Designing a nanobody against a sensory transduction regulator

The starting design is a 124-residue nanobody that lays its three binding loops across helices and neighbouring segments of a sensory transduction regulator from Sphingobacteriaceae. All structures and binding outcomes here are computed, not measured.

Target sequence: MAKSATSKAHQKQLELIYNYLEEDGWSMAVQPPDTDNPYHRITADIDAEDDDSEVLWKIELSLMPITAANLTDVSIIQCFIPLANKFTTLLKPELFEMLVKINTNLPIVGFGFMDEFNLLYYKHNLMLPNNFTDTDGLILSESLAMIAYLISTFTTPIVQVATGLKTMRDSIAQMQHNNSFS

Starting nanobody: QVQLQESGGGLVQAGDSLRLSCAASGRTSSLQIMGWFRQAPGKEREFVAGIIRFGDDTHYADFVKGRFTISRDNVKNTVYLQMNSLKPEDTAVYYCAASFRPRISTSPESYNYWGQGTQVTVSS

The predicted pose of the binder on its target:
């Protein structure tokens, strides 16, 4: 679906979302429209640094331009995270099977792969009322927290299988040993 | 926006056990990690243990060596530190800390919120 310019109503919704999430302690930024992305986005940073590595993820939030006549009082918020691209070695059958196995066990879904861009991503869409309340903000903030956990837990195992650094069997066994996968 | 309140400290004898609690209140939906640090007089604050909000991942400092256990009650938004086989070297103020990061870090700079601390004193 081609992205289109964000309506003024949706821009106001993004401002309310931005403010709520910033008050919850998310590190927020505005991403204005550009040549490749003609729509407004906001981002929440995920600093996944631990003692051994430094990883920064950006969750992109945007409102989908839905024109269906039957959506009257809700908007769809897309949470999108580009995770990895530019693979020098890519084992697609193994990657696709790994994605299915991981997604089957997620509480919110999911990881995907855009073949035309060689892009591993995480995407989750939510329907929220146009009249944004604190309850909607809570749902969104909890969703972002869960997404941050999921991408920090599963991205490396997926990439290792996709590039042949580990077999799927070994990767799953390691995650089961760590209690991050059942 | 988040308040952390420790409890359970006190004076005990070497070999005794204590259980520390840390209750989180306020806007907690963005928190990923809760953990414990300690600070003895004249020393820097040091990591003791951490637990991830989702899943069962925990991390312990080397000096813990199985004597301490961190656990979490998600309904109460409370984290516990069960401290067994206490030694005089464990004497310190114990601080609860919380972080937005999804991975446990031993660096105090990685934690966004801190409690006031609870004193643990272990006599010989």

Numbering runs sequentially along each chain, not by an antibody scheme. In the binder's CDR1 loop, Arg27 forms salt bridges with target Glu23 and Asp24. In CDR2, Arg53 pairs with target Glu142, while Ile52 and Phe54 lean on target Tyr149. In CDR3, Arg101 reaches target Asp47 and Glu49.

Each round alters the parent, meaning the best nanobody so far.

Problem 1. Tell me whether changing arginine 101 to glycine and threonine 106 to aspartate affects predicted binding.

Solution. It seems to: predicted binding weakens sharply, and the parent stays. No reliable pose emerges. Glycine cannot keep Arg101's salt bridges, and Asp106 may repel target Asp51, which Thr106 hydrogen-bonds.

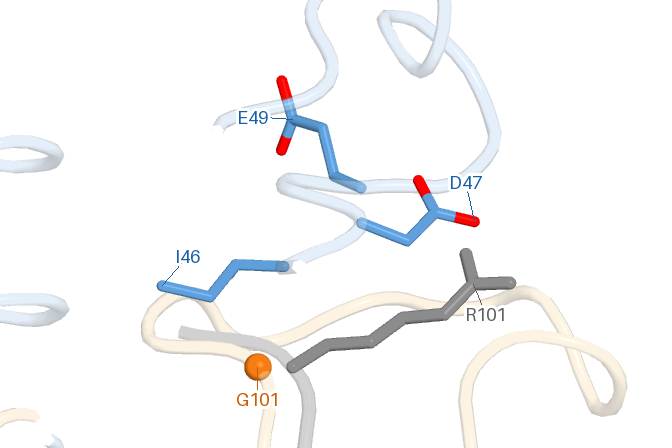
Arginine 101 to glycine, with the old side chain gray, the new residue orange, and target Ile46, Asp47 and Glu49 blue. Throughout, dashed lines are the polar contacts of just the one model drawn; the text follows the consensus of the predictions, so the two can differ.

Problem 2. I need a binder predicted to at least match the parent. Does phenylalanine 54 to tryptophan, with arginine 103 to isoleucine, clear that bar?

Solution. No, it is predicted to fall far short. In the parent, Phe54 covers target Ala145, Met146 and Tyr149, and Arg103 meets target Ala48 and Ser152. The variant's placement is uncertain, so contacts cannot explain the loss.

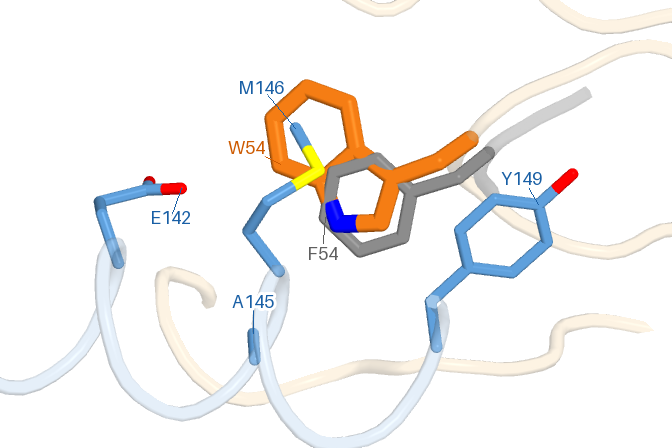
Phenylalanine 54 to tryptophan, near target Ala145, Met146 and Tyr149.

Problem 3. Is a variant changing arginine 27 to phenylalanine and proline 102 to tyrosine worth synthesizing for tighter binding?

Solution. No, it is expected to bind far worse, and its pose is unresolved. Phenylalanine lacks the charge for Arg27's salt bridges, and tyrosine may crowd Pro102's niche among target Ile46, Ala48, Ala148 and Ser152.

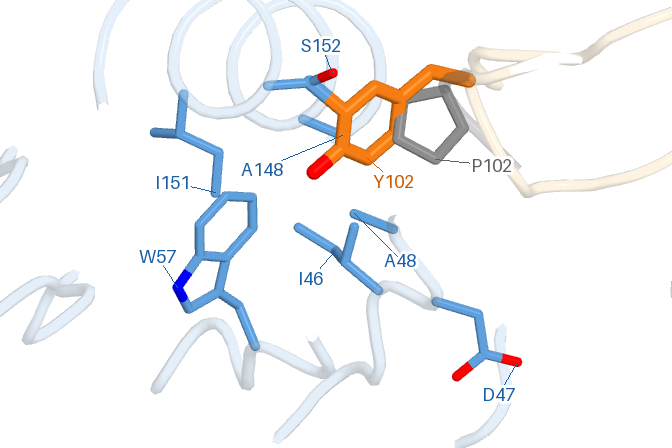
Proline 102 to tyrosine, near target Ile46, Ala48, Ala148 and Ser152.

Problem 4. Is it true that arginine 53 to tyrosine, with arginine 101 to lysine, leaves predicted binding unaffected?

Solution. No, predicted binding drops steeply, with no dependable pose. Tyrosine cannot form the salt bridge to target Glu142, and lysine, though positive, may span target Asp47 and Glu49 less well than arginine's broad tip.

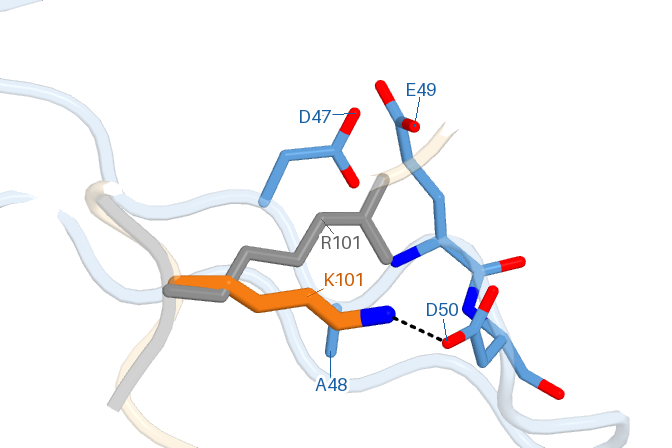
Arginine 101 to lysine, near target Asp47, Glu49 and Asp50.

Problem 5. Is phenylalanine 100 to isoleucine, with serine 105 to valine, predicted to strengthen binding?

Solution. No, modelled binding is much weaker. The parent's Phe100 rests on target Gly25, and its Ser105 grazes target Asp51. The variant cannot be placed reliably, leaving the cause open.

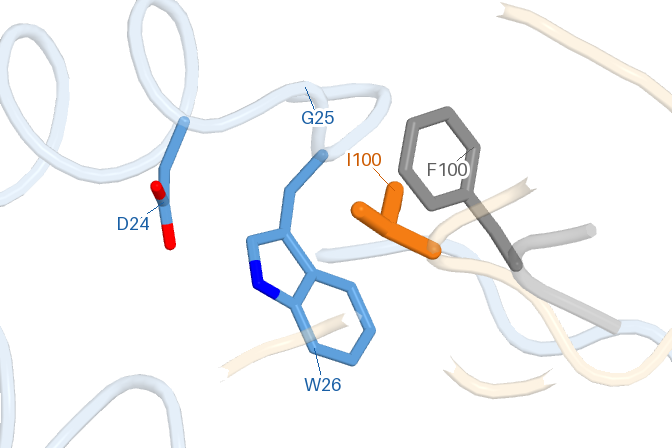
Phenylalanine 100 to isoleucine, near target Asp24, Gly25 and Trp26.

Problem 6. If we change phenylalanine 100 to lysine, do we lose predicted affinity?

Solution. No, predicted affinity rises, and this variant becomes the parent. Where the ring only rests against target Gly25, lysine hydrogen-bonds to that residue's backbone. This plausibly outweighs the loss of binder Gln1's contacts with target Glu23 and binder Ser29's hydrogen bond to target Ser141.

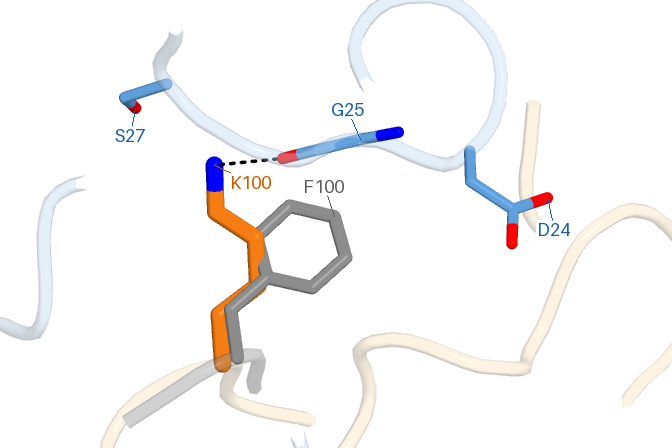
Phenylalanine 100 to lysine, near target Asp24, Gly25 and Ser27.

Problem 7. Tell me whether changing glutamine 32 to leucine and arginine 103 to lysine affects predicted binding.

Solution. It seems to: predicted binding improves, and both replacements carry forward. Leu32 still touches target Ala145, without glutamine's hydrogen bond to its backbone. Lys103 stays against target Ser152 but lacks the salt bridge Arg103 makes to target Asp50 in this parent. Binder Ser29 also loses its hydrogen bond to target Asp24. Nonpolar leucine may suit the alanine, but the contacts do not explain the gain, and neither replacement is tested alone.

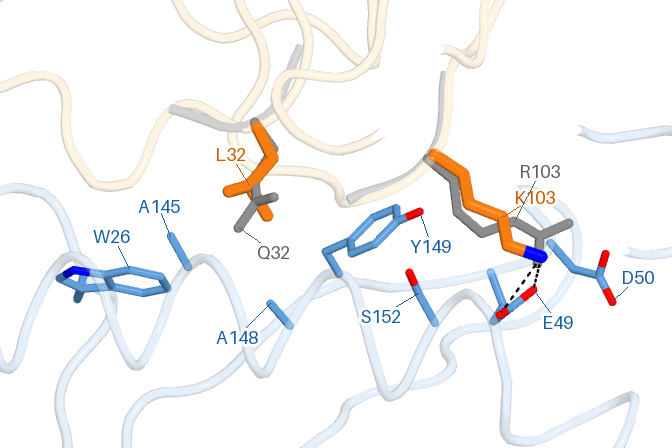
Glutamine 32 to leucine and arginine 103 to lysine, with target Asp50, Ala145 and Ser152.

Problem 8. I need predicted binding at least as good as the parent's. Does leucine 31 to isoleucine, with isoleucine 33 to threonine, qualify?

Solution. Yes, it is predicted to surpass the parent, and takes its place. Neither position has a lasting target contact before or after, but binder Lys100 now also nestles against target Gly25. The effect may be indirect, through loop shape.

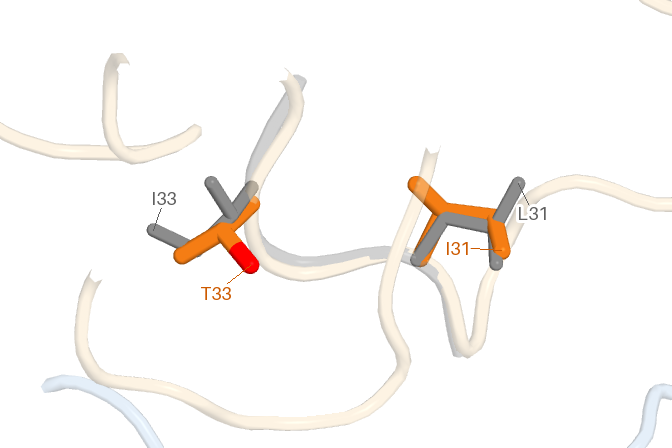
Leucine 31 to isoleucine and isoleucine 33 to threonine, with no target residue close enough to draw.

Problem 9. Is a variant changing glycine 55 to valine and arginine 101 to glycine worth making for tighter binding?

Solution. No, it is expected to bind worse, so the parent stays. Val55 meets target Tyr149 more fully, and binder Lys103 and Thr106 gain contacts with target Asp50 and Asp51. However, Gly101 forfeits the salt bridges to target Asp47 and Glu49, and binder Lys100 eases off target Gly25. The lost charge pairing seems the likeliest cost.

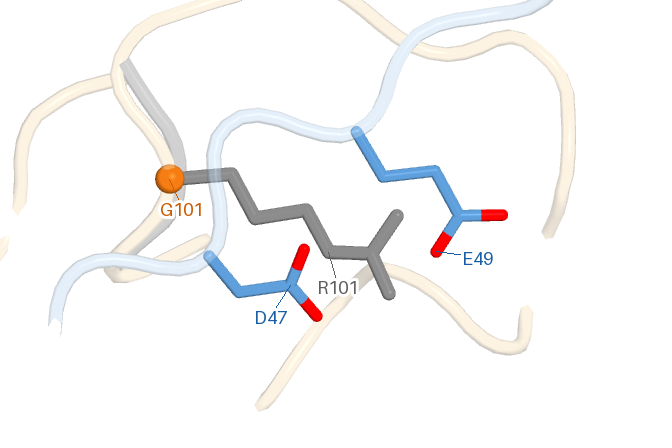
Arginine 101 to glycine, near target Asp47 and Glu49.

Problem 10. Is it true that serine 30 to threonine, with proline 102 to histidine, leaves predicted binding unchanged?

Solution. No, predicted binding drops greatly. Thr30 keeps touching target Gly25 and Trp26 but loses serine's hydrogen bond to the backbone of target Asp24. His102 trades target Ile46 and Ala48 for Tyr149, while binder Lys100 and Arg101 sit less snugly. Either replacement could contribute.

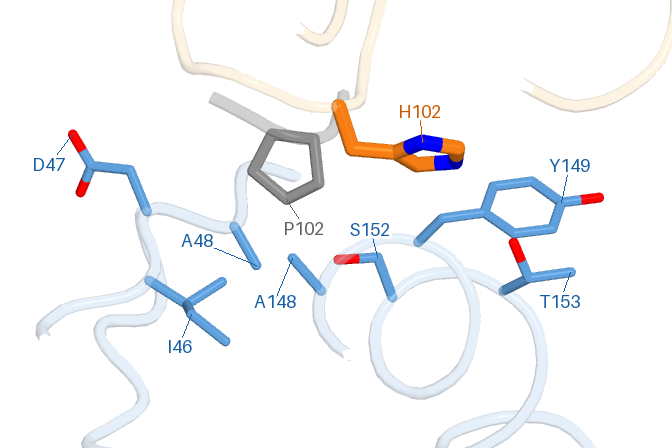
Proline 102 to histidine, near target Ile46, Ala48, Tyr149 and Ser152.

Problem 11. Is phenylalanine 54 to aspartate predicted to strengthen binding?

Solution. No, modelled binding is weaker. Asp54 still reaches target Met146 and Tyr149, but no longer Ala145. A short, charged side chain probably suits this largely nonpolar patch less than an aromatic ring does.

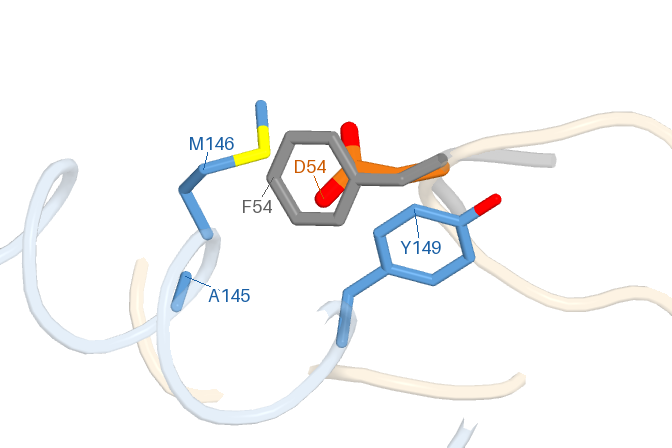
Phenylalanine 54 to aspartate, near target Ala145, Met146 and Tyr149.

Problem 12. If we change isoleucine 52 to phenylalanine, do we lose predicted affinity?

Solution. Yes, predicted affinity falls. Both side chains lie against target Tyr149, but binder Pro102 exchanges target Ser152 for Trp57. The larger ring may nudge CDR3 out of place.

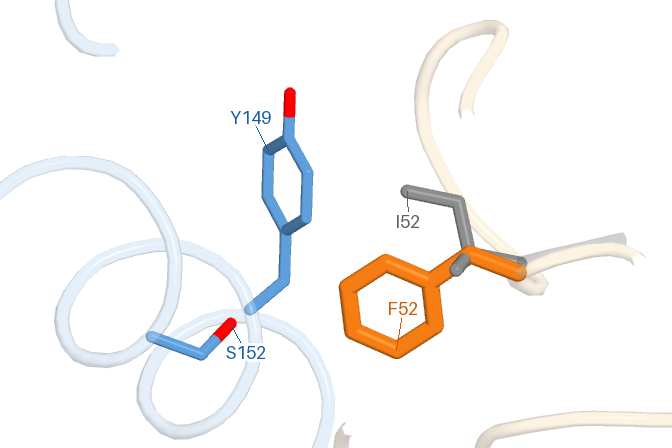
Isoleucine 52 to phenylalanine, near target Tyr149 and Ser152.

Problem 13. Tell me whether changing glycine 55 to asparagine affects predicted binding.

Solution. It doesn't appear to: predicted binding is about the same, and the parent stays. Asn55 settles against target Tyr149, which glycine only brushes, while binder Arg101 sits less closely on target Glu49 but keeps the salt bridge. These changes may cancel.

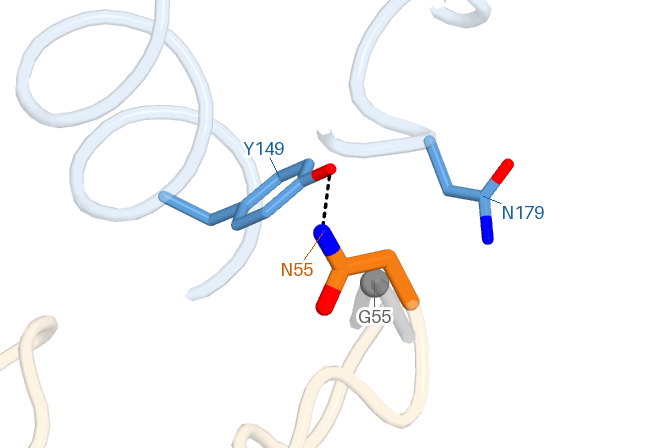
Glycine 55 to asparagine, near target Tyr149 and Asn179.

Problem 14. I need a binder expected to equal the parent or better. Does proline 102 to lysine clear that bar?

Solution. No, its predicted binding falls far short. Like histidine, Lys102 leaves target Ile46 and Ala48 for Tyr149 while keeping Ser152. Binder Lys103 gains contact with target Glu49, but binder Ser30 and Lys100 loosen against target Gly25. This lone replacement suggests that proline's compact, rigid ring both fits the niche and shapes the loop.

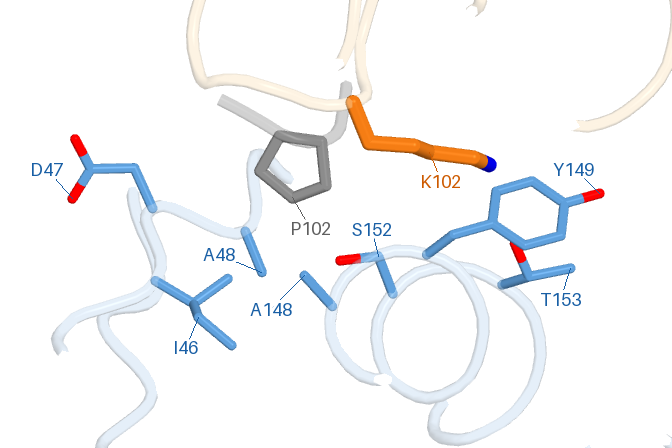
Proline 102 to lysine, near target Ile46, Ala48, Tyr149 and Ser152.

Problem 15. Is a variant changing serine 30 to tyrosine and arginine 53 to tyrosine worth synthesizing for tighter binding?

Solution. No, it is expected to bind much worse, and has no trustworthy pose. Tyr30 may be too bulky for serine's place beside target Asp24, Gly25 and Trp26, and Tyr53 lacks the charge to pair with target Glu142.

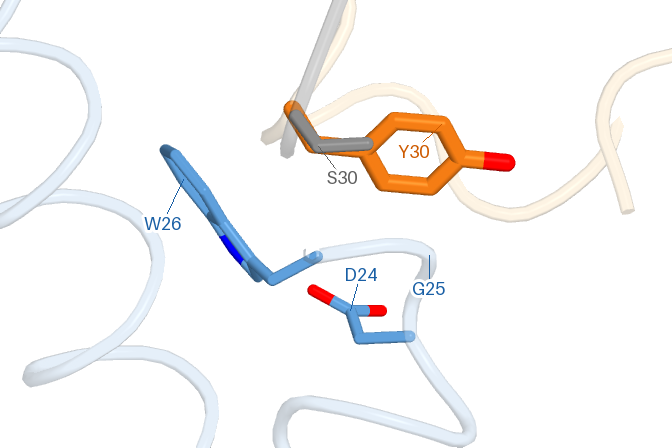
Serine 30 to tyrosine, near target Asp24, Gly25 and Trp26.

Problem 16. Is it true that leucine 32 to valine, with glycine 55 to methionine, leaves predicted binding unaffected?

Solution. No, predicted binding drops. Val32 still meets target Ala145, Met55 leans on target Tyr149, and binder Asp57 gains a hydrogen bond to that tyrosine. Yet binder Ser29 loses its hydrogen bond to target Glu142, and binder Ser30 and Lys100 ease off target Gly25, which may outweigh the gains.

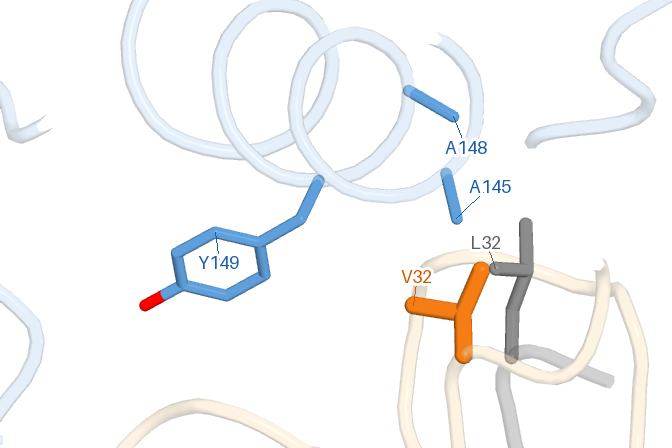
Leucine 32 to valine, near target Ala145, Ala148 and Tyr149.

The best design overall comes from round 8 and carries Ile31, Leu32, Thr33, Lys100 and Lys103. It is predicted to bind far better than the start, with a confidently modelled interface.

Final nanobody: QVQLQESGGGLVQAGDSLRLSCAASGRTSSILTMGWFRQAPGKEREFVAGIIRFGDDTHYADFVKGRFTISRDNVKNTVYLQMNSLKPEDTAVYYCAASKRPKISTSPESYNYWGQGTQVTVSS

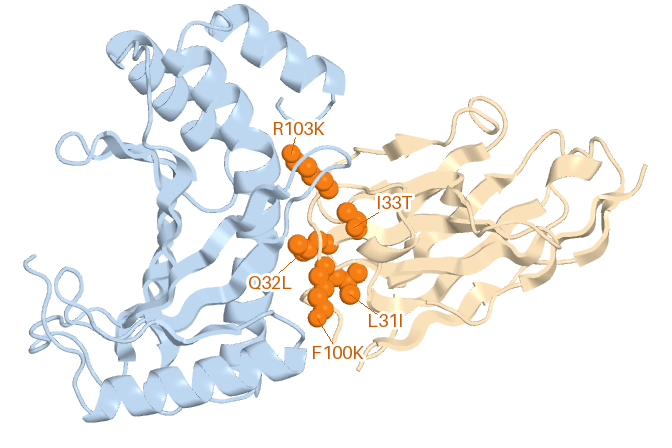
The final complex, with the target pale blue, the binder pale orange and side chains that differ from the start as orange spheres.

The predictions favor a binder that meets this target's acidic patches with positive charge: Arg27 at target Glu23 and Asp24, Arg53 at target Glu142, and Arg101 at target Asp47 and Glu49. Every variant replacing one of these fares worse, though always alongside another replacement. Near target Asp24 and Gly25, they favor side chains that hydrogen-bond to the backbone, namely the binder's small Ser30 and its Lys100, the only gain traced to a single replacement.

On the nonpolar surfaces, they favor binder Pro102 against target Ile46 and Ala48, and binder Ile52 and Phe54 around target Tyr149. The binder's Leu32 with Lys103, and Ile31 with Thr33, are supported only as pairs. The predictions argue against larger residues at binder position 102, phenylalanine at 52 and aspartate at 54, and show no clear benefit from extra contact at 55.